Designing a nanobody against secondary thiamine-phosphate synthase

The target is a bacterial secondary thiamine-phosphate synthase enzyme: MEIKVKTTKHDEILDITDKIAELIKNEETEEGMCFVFVKHTTCAVTTSEYTNDVKQDFLDFLRKITPQINFRHDQKHSPDHLLSSLIGPSLSIPIKDGALDLGTWQRVFLVELSGPKERTISVTIIDE

The starting nanobody, numbered sequentially rather than by an antibody scheme, is: QVQLQESGGGLVQAGGSLRLSCATSTHIDDLKLVAWFRQAPGKEREFVAVLRIALRRADYANSVKNRFTISRDNAKNTVYLQMNSLKPEDTAVYYCAAAKEFLYFNLPEEWDNWGQGTQVTVSS

All structures and binding outcomes here are computed predictions, not laboratory measurements.

Round 1 tries Arg56Leu/Phe102Tyr. Arg56, in the nanobody's CDR2 loop, rests against target Lys25 and hydrogen-bonds to the backbone of Gly98. Phe102, in CDR3, sits among target Tyr50, Trp105 and Arg107, with a backbone hydrogen bond to Tyr50. This variant may well bind less tightly than the starting design, which remains the current lead. The prediction finds no reliable placement for it, so the cause is uncertain, though leucine cannot offer arginine's side-chain hydrogen bonds.

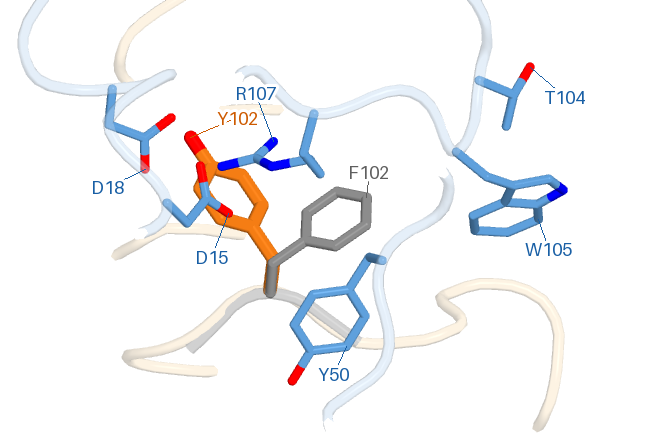
Phe102Tyr overlaid on the earlier pose, with the old side chain gray, the new one orange, and target residues including Tyr50, Trp105 and Arg107 blue. The close-ups each come from a single predicted structure, whose polar contacts are dashed; a bond that most other predictions lack is treated as absent in the text.

Round 2 makes Leu55Phe/Tyr104Lys. Binder Leu55 touches target Leu100, while binder Tyr104 hydrogen-bonds to target Glu49 and the Tyr50 backbone and leans on Thr51 and Trp105. The variant shows poorer predicted binding, and no clear pose emerges. A larger ring may fit badly at position 55, or the tyrosine's contacts may be missed.

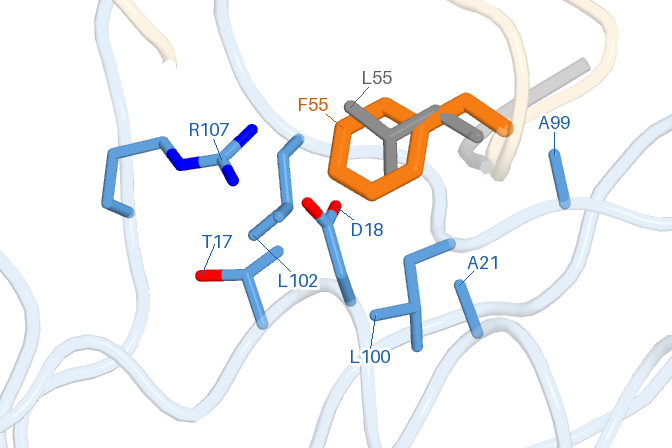
Leu55Phe with target Thr17, Ala21, Leu100 and Leu102.

Round 3 combines Arg56Thr/Phe102Leu/Tyr104Glu, replacing the arginine by target Lys25 and Gly98 and two rings that meet target Tyr50 and Trp105. By prediction, this variant should bind less tightly than the current lead. Its contacts are unresolved, but a glutamate near target Glu49 would plausibly be repelled.

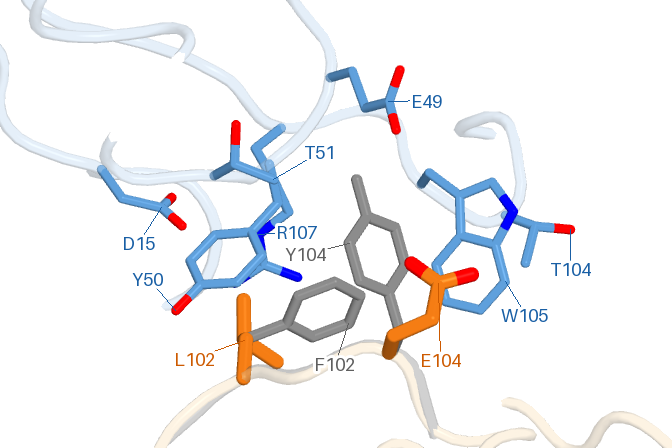
Tyr104Glu and Phe102Leu overlaid on the earlier pose, with target Glu49, Tyr50, Trp105 and Arg107.

Round 4 tests Arg57Lys/Phe102Ile. Binder Arg57 forms salt bridges with target Asp97 and Asp101, hydrogen-bonds to the backbones of Lys96 and Ala99, and lies against Ala99. Binder Phe102 is the ring beside target Tyr50, Trp105 and Arg107. It would seem that the pair leaves predicted affinity lower. There is no dependable pose to inspect, though branched isoleucine may match those flat target side chains less well than a ring does.

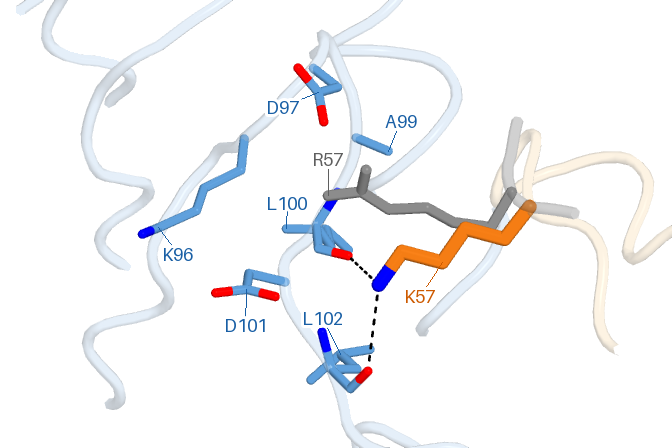
Arg57Lys with target Lys96, Asp97, Ala99 and Asp101.

Round 5 brings Tyr104His/Phe105Gln. The binder's tyrosine reaches target Glu49, Tyr50, Thr51 and Trp105, and its neighbouring phenylalanine covers target Thr104 and Trp105. Engineered into the current lead, the substitutions loosen modelled binding. The variant cannot be placed with confidence, but both replacements are smaller and polar, and may cover the target's tryptophan less well.

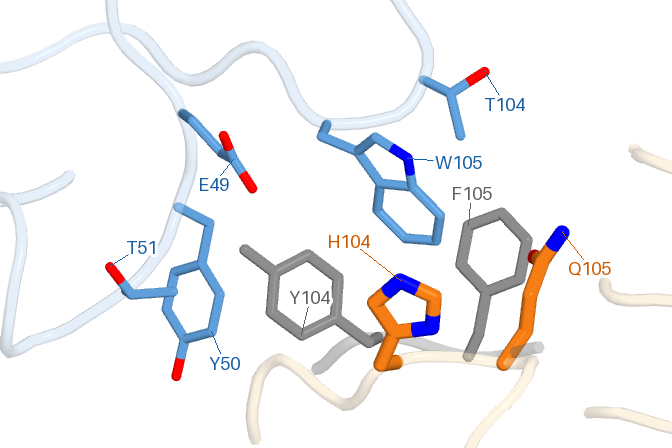
Tyr104His and Phe105Gln overlaid on the earlier pose, with target Glu49, Thr104 and Trp105.

Round 6 pairs Phe102Ile/Asn106Gln. Both original residues touch target Trp105, and the phenylalanine also meets Tyr50 and Arg107. The prediction is that this variant may well bind less tightly than the current lead. Its pose is uncertain. Ile102 has now appeared in two losing pairs, which hints that the ring matters without isolating its effect.

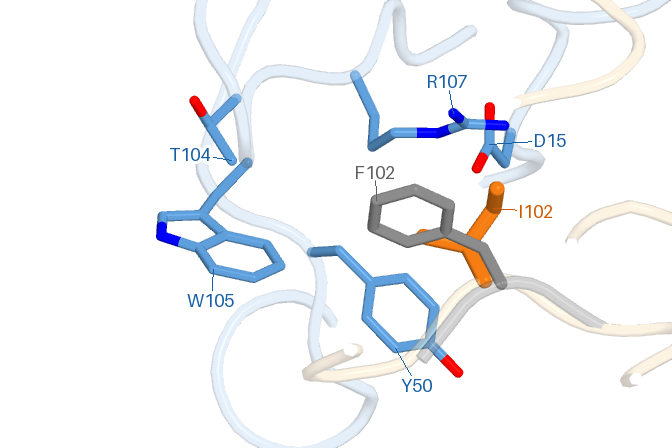
Phe102Ile overlaid on the earlier pose, with target Tyr50, Trp105 and Arg107.

Round 7 tries Leu103Phe/Tyr104Lys. Binder Leu103 only grazes target Tyr50 and Trp105, whereas Tyr104 has its hydrogen bonds to target Glu49 and Tyr50 and its packing against Thr51 and Trp105. The variant shows better predicted binding and becomes the current lead.

Phe103 still only grazes the surface, and Lys104 keeps just the contact with target Trp105. Elsewhere, binder Leu55 gains target Thr17, while Arg57 stops packing against target Ala99 and Phe102 against target Trp105. These contacts do not explain the gain. Since Tyr104Lys also appears in round 2, either Phe55 is harmful there or Phe103 is helpful here, or both.

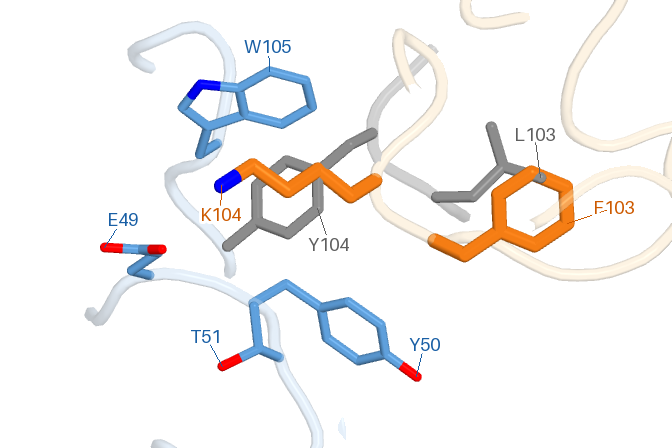
Tyr104Lys and Leu103Phe with target Glu49, Tyr50, Thr51 and Trp105.

Round 8 makes Lys32Thr/Leu33Ile/Arg57Lys. In CDR1, Lys32 forms a salt bridge with target Asp18, and Leu33 has no consistent target contact. Binder Arg57 hydrogen-bonds to the target backbone at Lys96 and Ala99. As modelled, this variant should bind more tightly, and it takes over as the current lead.

Thr32 now hydrogen-bonds to target Asp18, Ile33 still has no lasting contact, and Lys57 merely brushes target Leu100, Asp101 and Leu102. Binder Phe102 regains target Trp105. A neutral hydroxyl may suit position 32 because it engages the aspartate without the positive charge that the starting design holds near target Arg107. Still, any of the three substitutions could be responsible.

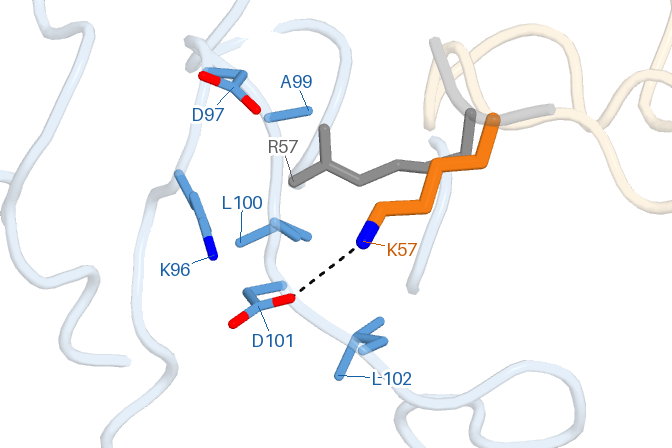
Arg57Lys with target Lys96, Ala99, Leu100, Asp101 and Leu102.

Round 9 tests Thr32Lys/Ala54Leu/Leu55His. Binder Thr32 and Ala54 both meet target Asp18, and Leu55 lies against target Thr17 and Leu100. It would seem that these substitutions leave computed affinity far lower. No trustworthy pose results. Crowding at position 54, a polar ring against the target's leucine and the restored charge are all possible causes.

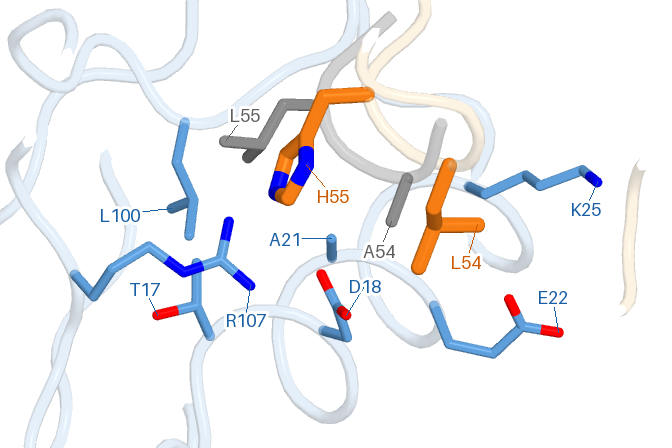
Leu55His and Ala54Leu with target Thr17, Asp18, Ala21 and Leu100.

Round 10 introduces Arg52Ser/Arg56Ala. Binder Arg52 hydrogen-bonds to the target backbone at Gly103 and Thr104 and rests on Thr104, while binder Arg56 bonds to the backbone of target Gly98. Built into the current lead, the pair greatly loosens predicted binding. Neither new residue keeps a regular target contact, and binder Lys104 loses a salt bridge that it makes with target Glu49 in the current lead. The replacements are probably too short to reach the surface.

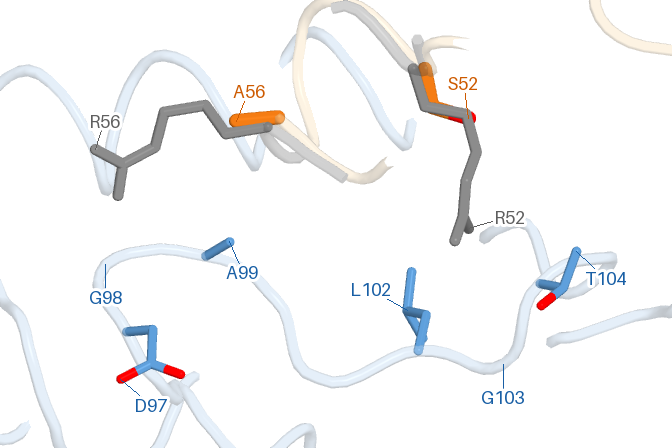
Arg52Ser and Arg56Ala with target Gly98, Gly103 and Thr104.

Round 11 tries Phe103Tyr/Phe105Gln. Binder Phe103 skims target Tyr50 and Trp105, and binder Phe105 covers target Thr104 and Trp105. The variant may well bind far less tightly than the current lead, according to a prediction that settles on no clear pose. Gln105 is shared with round 5, so the loss of that ring is a reasonable suspect, though the added hydroxyl at 103 could contribute.

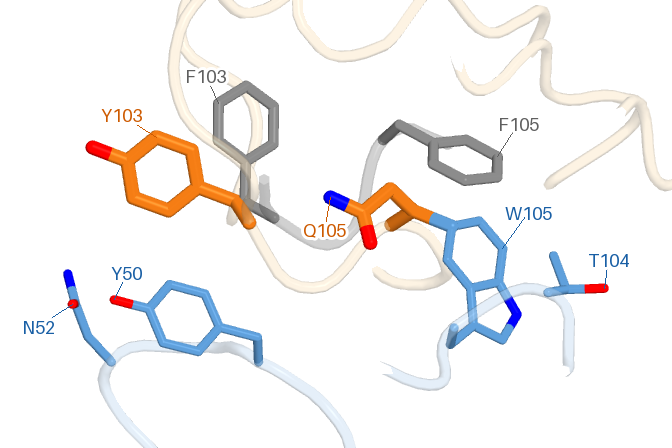
Phe105Gln and Phe103Tyr with target Tyr50, Asn52, Thr104 and Trp105.

Round 12 makes Lys104Val/Asn106Arg. Both old residues touch target Trp105, and the lysine also pairs with target Glu49. The variant shows much poorer predicted binding. Its contacts cannot be read reliably, but valine cannot form the salt bridge, and arginine may be too bulky beside the tryptophan.

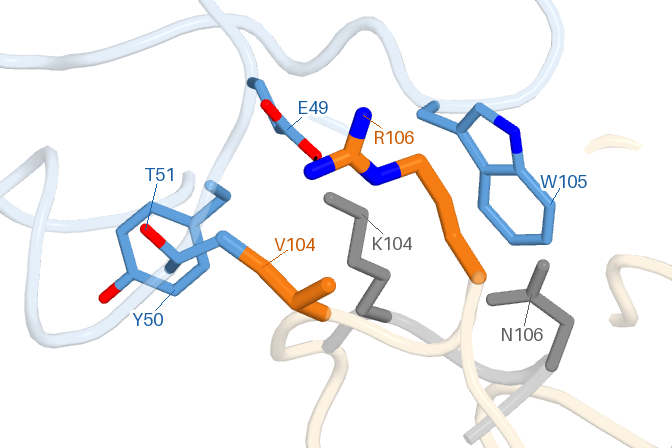
Lys104Val and Asn106Arg with target Glu49, Thr51 and Trp105.

Round 13 combines Ala54Ser/Phe103Leu/Phe105Tyr. The alanine abuts target Asp18, Phe103 lightly touches target Tyr50 and Trp105, and Phe105 lies on target Thr104 and Trp105. This variant is expected to bind far less tightly than the current lead, and its placement is uncertain. Two new hydroxyls at packed positions may be costly to bury, and reversing Leu103Phe may also count.

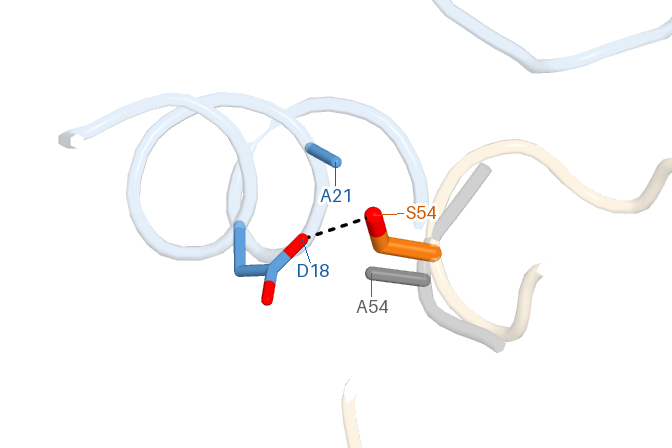
Ala54Ser with target Asp18 and Ala21.

Round 14 tests Arg52Ile/Asp59Asn. Binder Arg52 bonds to the backbone of target Gly103 and Thr104 and lies against that threonine, which binder Asp59 scarcely reaches. It would seem that the pair leaves predicted affinity far higher, making this the current lead.

Ile52 and Asn59 both pack against target Thr104. Binder Lys57 gains a hydrogen bond to the backbone of target Leu102, and Arg56 gains contact with target Ala99 while losing its bond to Gly98. Binder Leu55 leaves target Thr17, and Lys104 pairs with target Asp53 instead of Glu49. Snugger packing around the threonine may outweigh the lost bonds, though neither substitution can be credited alone. Evidently position 52 can do without arginine, and isoleucine keeps a contact that serine does not.

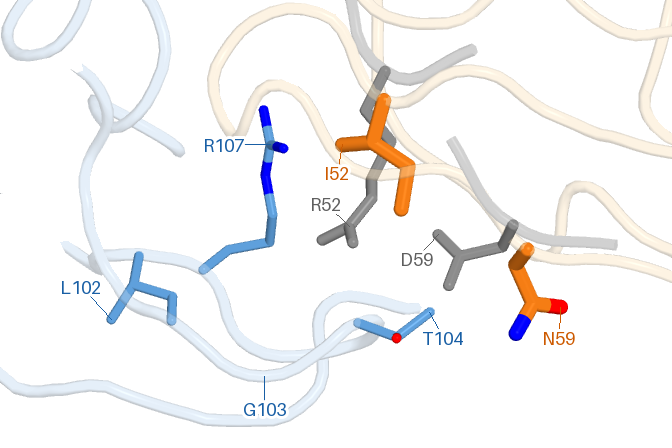
Arg52Ile and Asp59Asn with target Leu102, Gly103, Thr104 and Arg107.

Round 15 brings Thr32Arg/Lys57Thr/Lys104Trp. Binder Thr32 hydrogen-bonds to target Asp18, Lys57 bonds to the backbone of target Leu102, and Lys104 touches target Thr51 while pairing with Asp53. Engineered into the current lead, the substitutions sharply loosen modelled binding. No convincing pose is found. Tryptophan removes the charge needed for the salt bridge, and the two bulkier residues may crowd the interface.

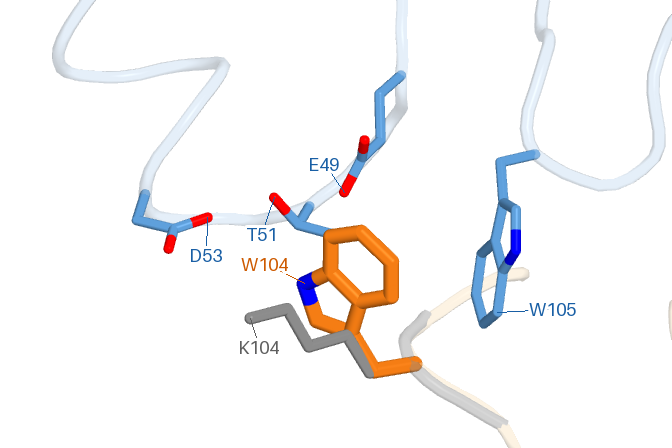
Lys104Trp overlaid on the earlier pose, with target Glu49, Thr51, Asp53 and Trp105.

Round 16 tries Arg56Asn/Phe102Glu. Binder Arg56 now bonds to the backbone of target Asp97 and runs along Gly98 and Ala99, while Phe102 sits against target Tyr50, Trp105 and Arg107. In the prediction, this variant may well bind much less tightly than the current lead. Its pose is unresolved. Glutamate could in principle pair with the target's arginine, but lost aromatic packing and a shorter reach at position 56 probably matter more.

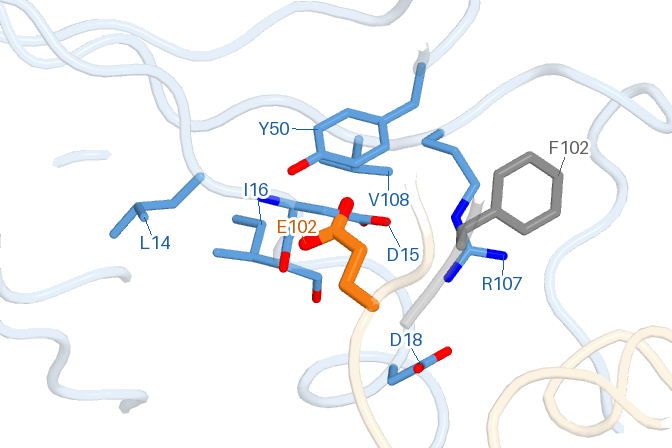
Phe102Glu overlaid on the earlier pose, with target Asp15, Asp18, Tyr50 and Arg107.

Round 17 makes Ile52Leu/Ala54Arg/Lys57Tyr. The old residues meet target Thr104, Asp18 and the Leu102 backbone, respectively. The variant shows far poorer predicted binding.

Arg54 forms salt bridges with target Asp18 and Glu22, Tyr57 packs against and hydrogen-bonds to target Thr104, and binder Lys104 gains target Trp105. However, Leu52 hardly reaches the threonine, and binder positions 55 and 57 both lose target Leu102. The original close fit of CDR2 may be worth more than the new salt bridges, which must compete with water.

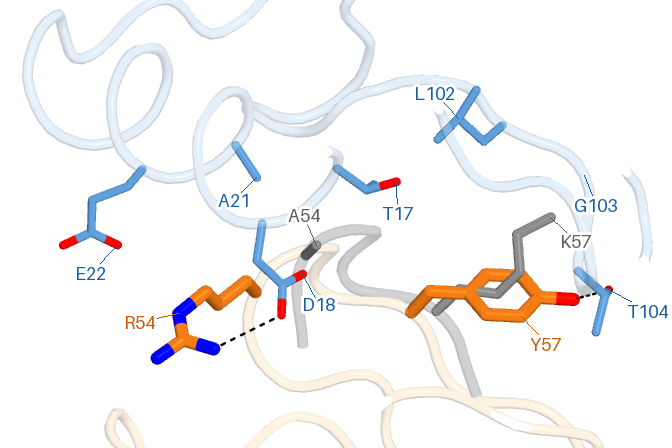
Ala54Arg and Lys57Tyr with target Asp18, Glu22, Leu102 and Thr104.

The best design overall comes from round 14 and is predicted to bind far better than the start, with a confidently modelled interface. It carries Lys32Thr/Leu33Ile/Arg52Ile/Arg57Lys/Asp59Asn/Leu103Phe/Tyr104Lys.

Its sequence is: QVQLQESGGGLVQAGGSLRLSCATSTHIDDLTIVAWFRQAPGKEREFVAVLIIALRKANYANSVKNRFTISRDNAKNTVYLQMNSLKPEDTAVYYCAAAKEFFKFNLPEEWDNWGQGTQVTVSS

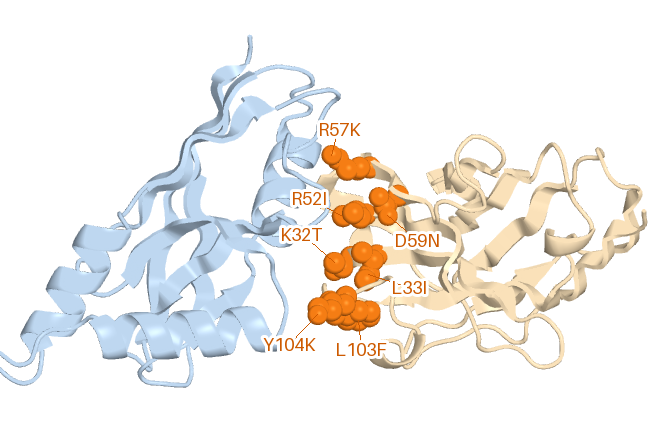
The whole final complex, with the target pale blue, the binder pale orange and side chains that differ from the start as orange spheres.

Against this target, the predictions favor aromatic packing from CDR3: Phe102 against target Tyr50, Trp105 and Arg107, and Phe105 against target Thr104 and Trp105. Between them, binder Lys104 offers a flexible positive side chain to nearby acids. In CDR2, they favor uncharged Ile52 and Asn59 around target Thr104, small Ala54 by target Asp18, and aliphatic Leu55 on target Leu100 and Leu102, with the binder's long Arg56 and Lys57 reaching the target backbone. In CDR1, Thr32 hydrogen-bonds to target Asp18 and Asp29 pairs with target Lys25.

The predictions disfavor every variant tried that replaces binder Ala54, Leu55, Arg56, Phe102, Phe105 or Asn106, although each of those substitutions comes with others. On balance, they favor keeping the CDR3 rings and the close fit of CDR2 over enlarging position 54, shortening position 56 or adding salt bridges at the expense of packing.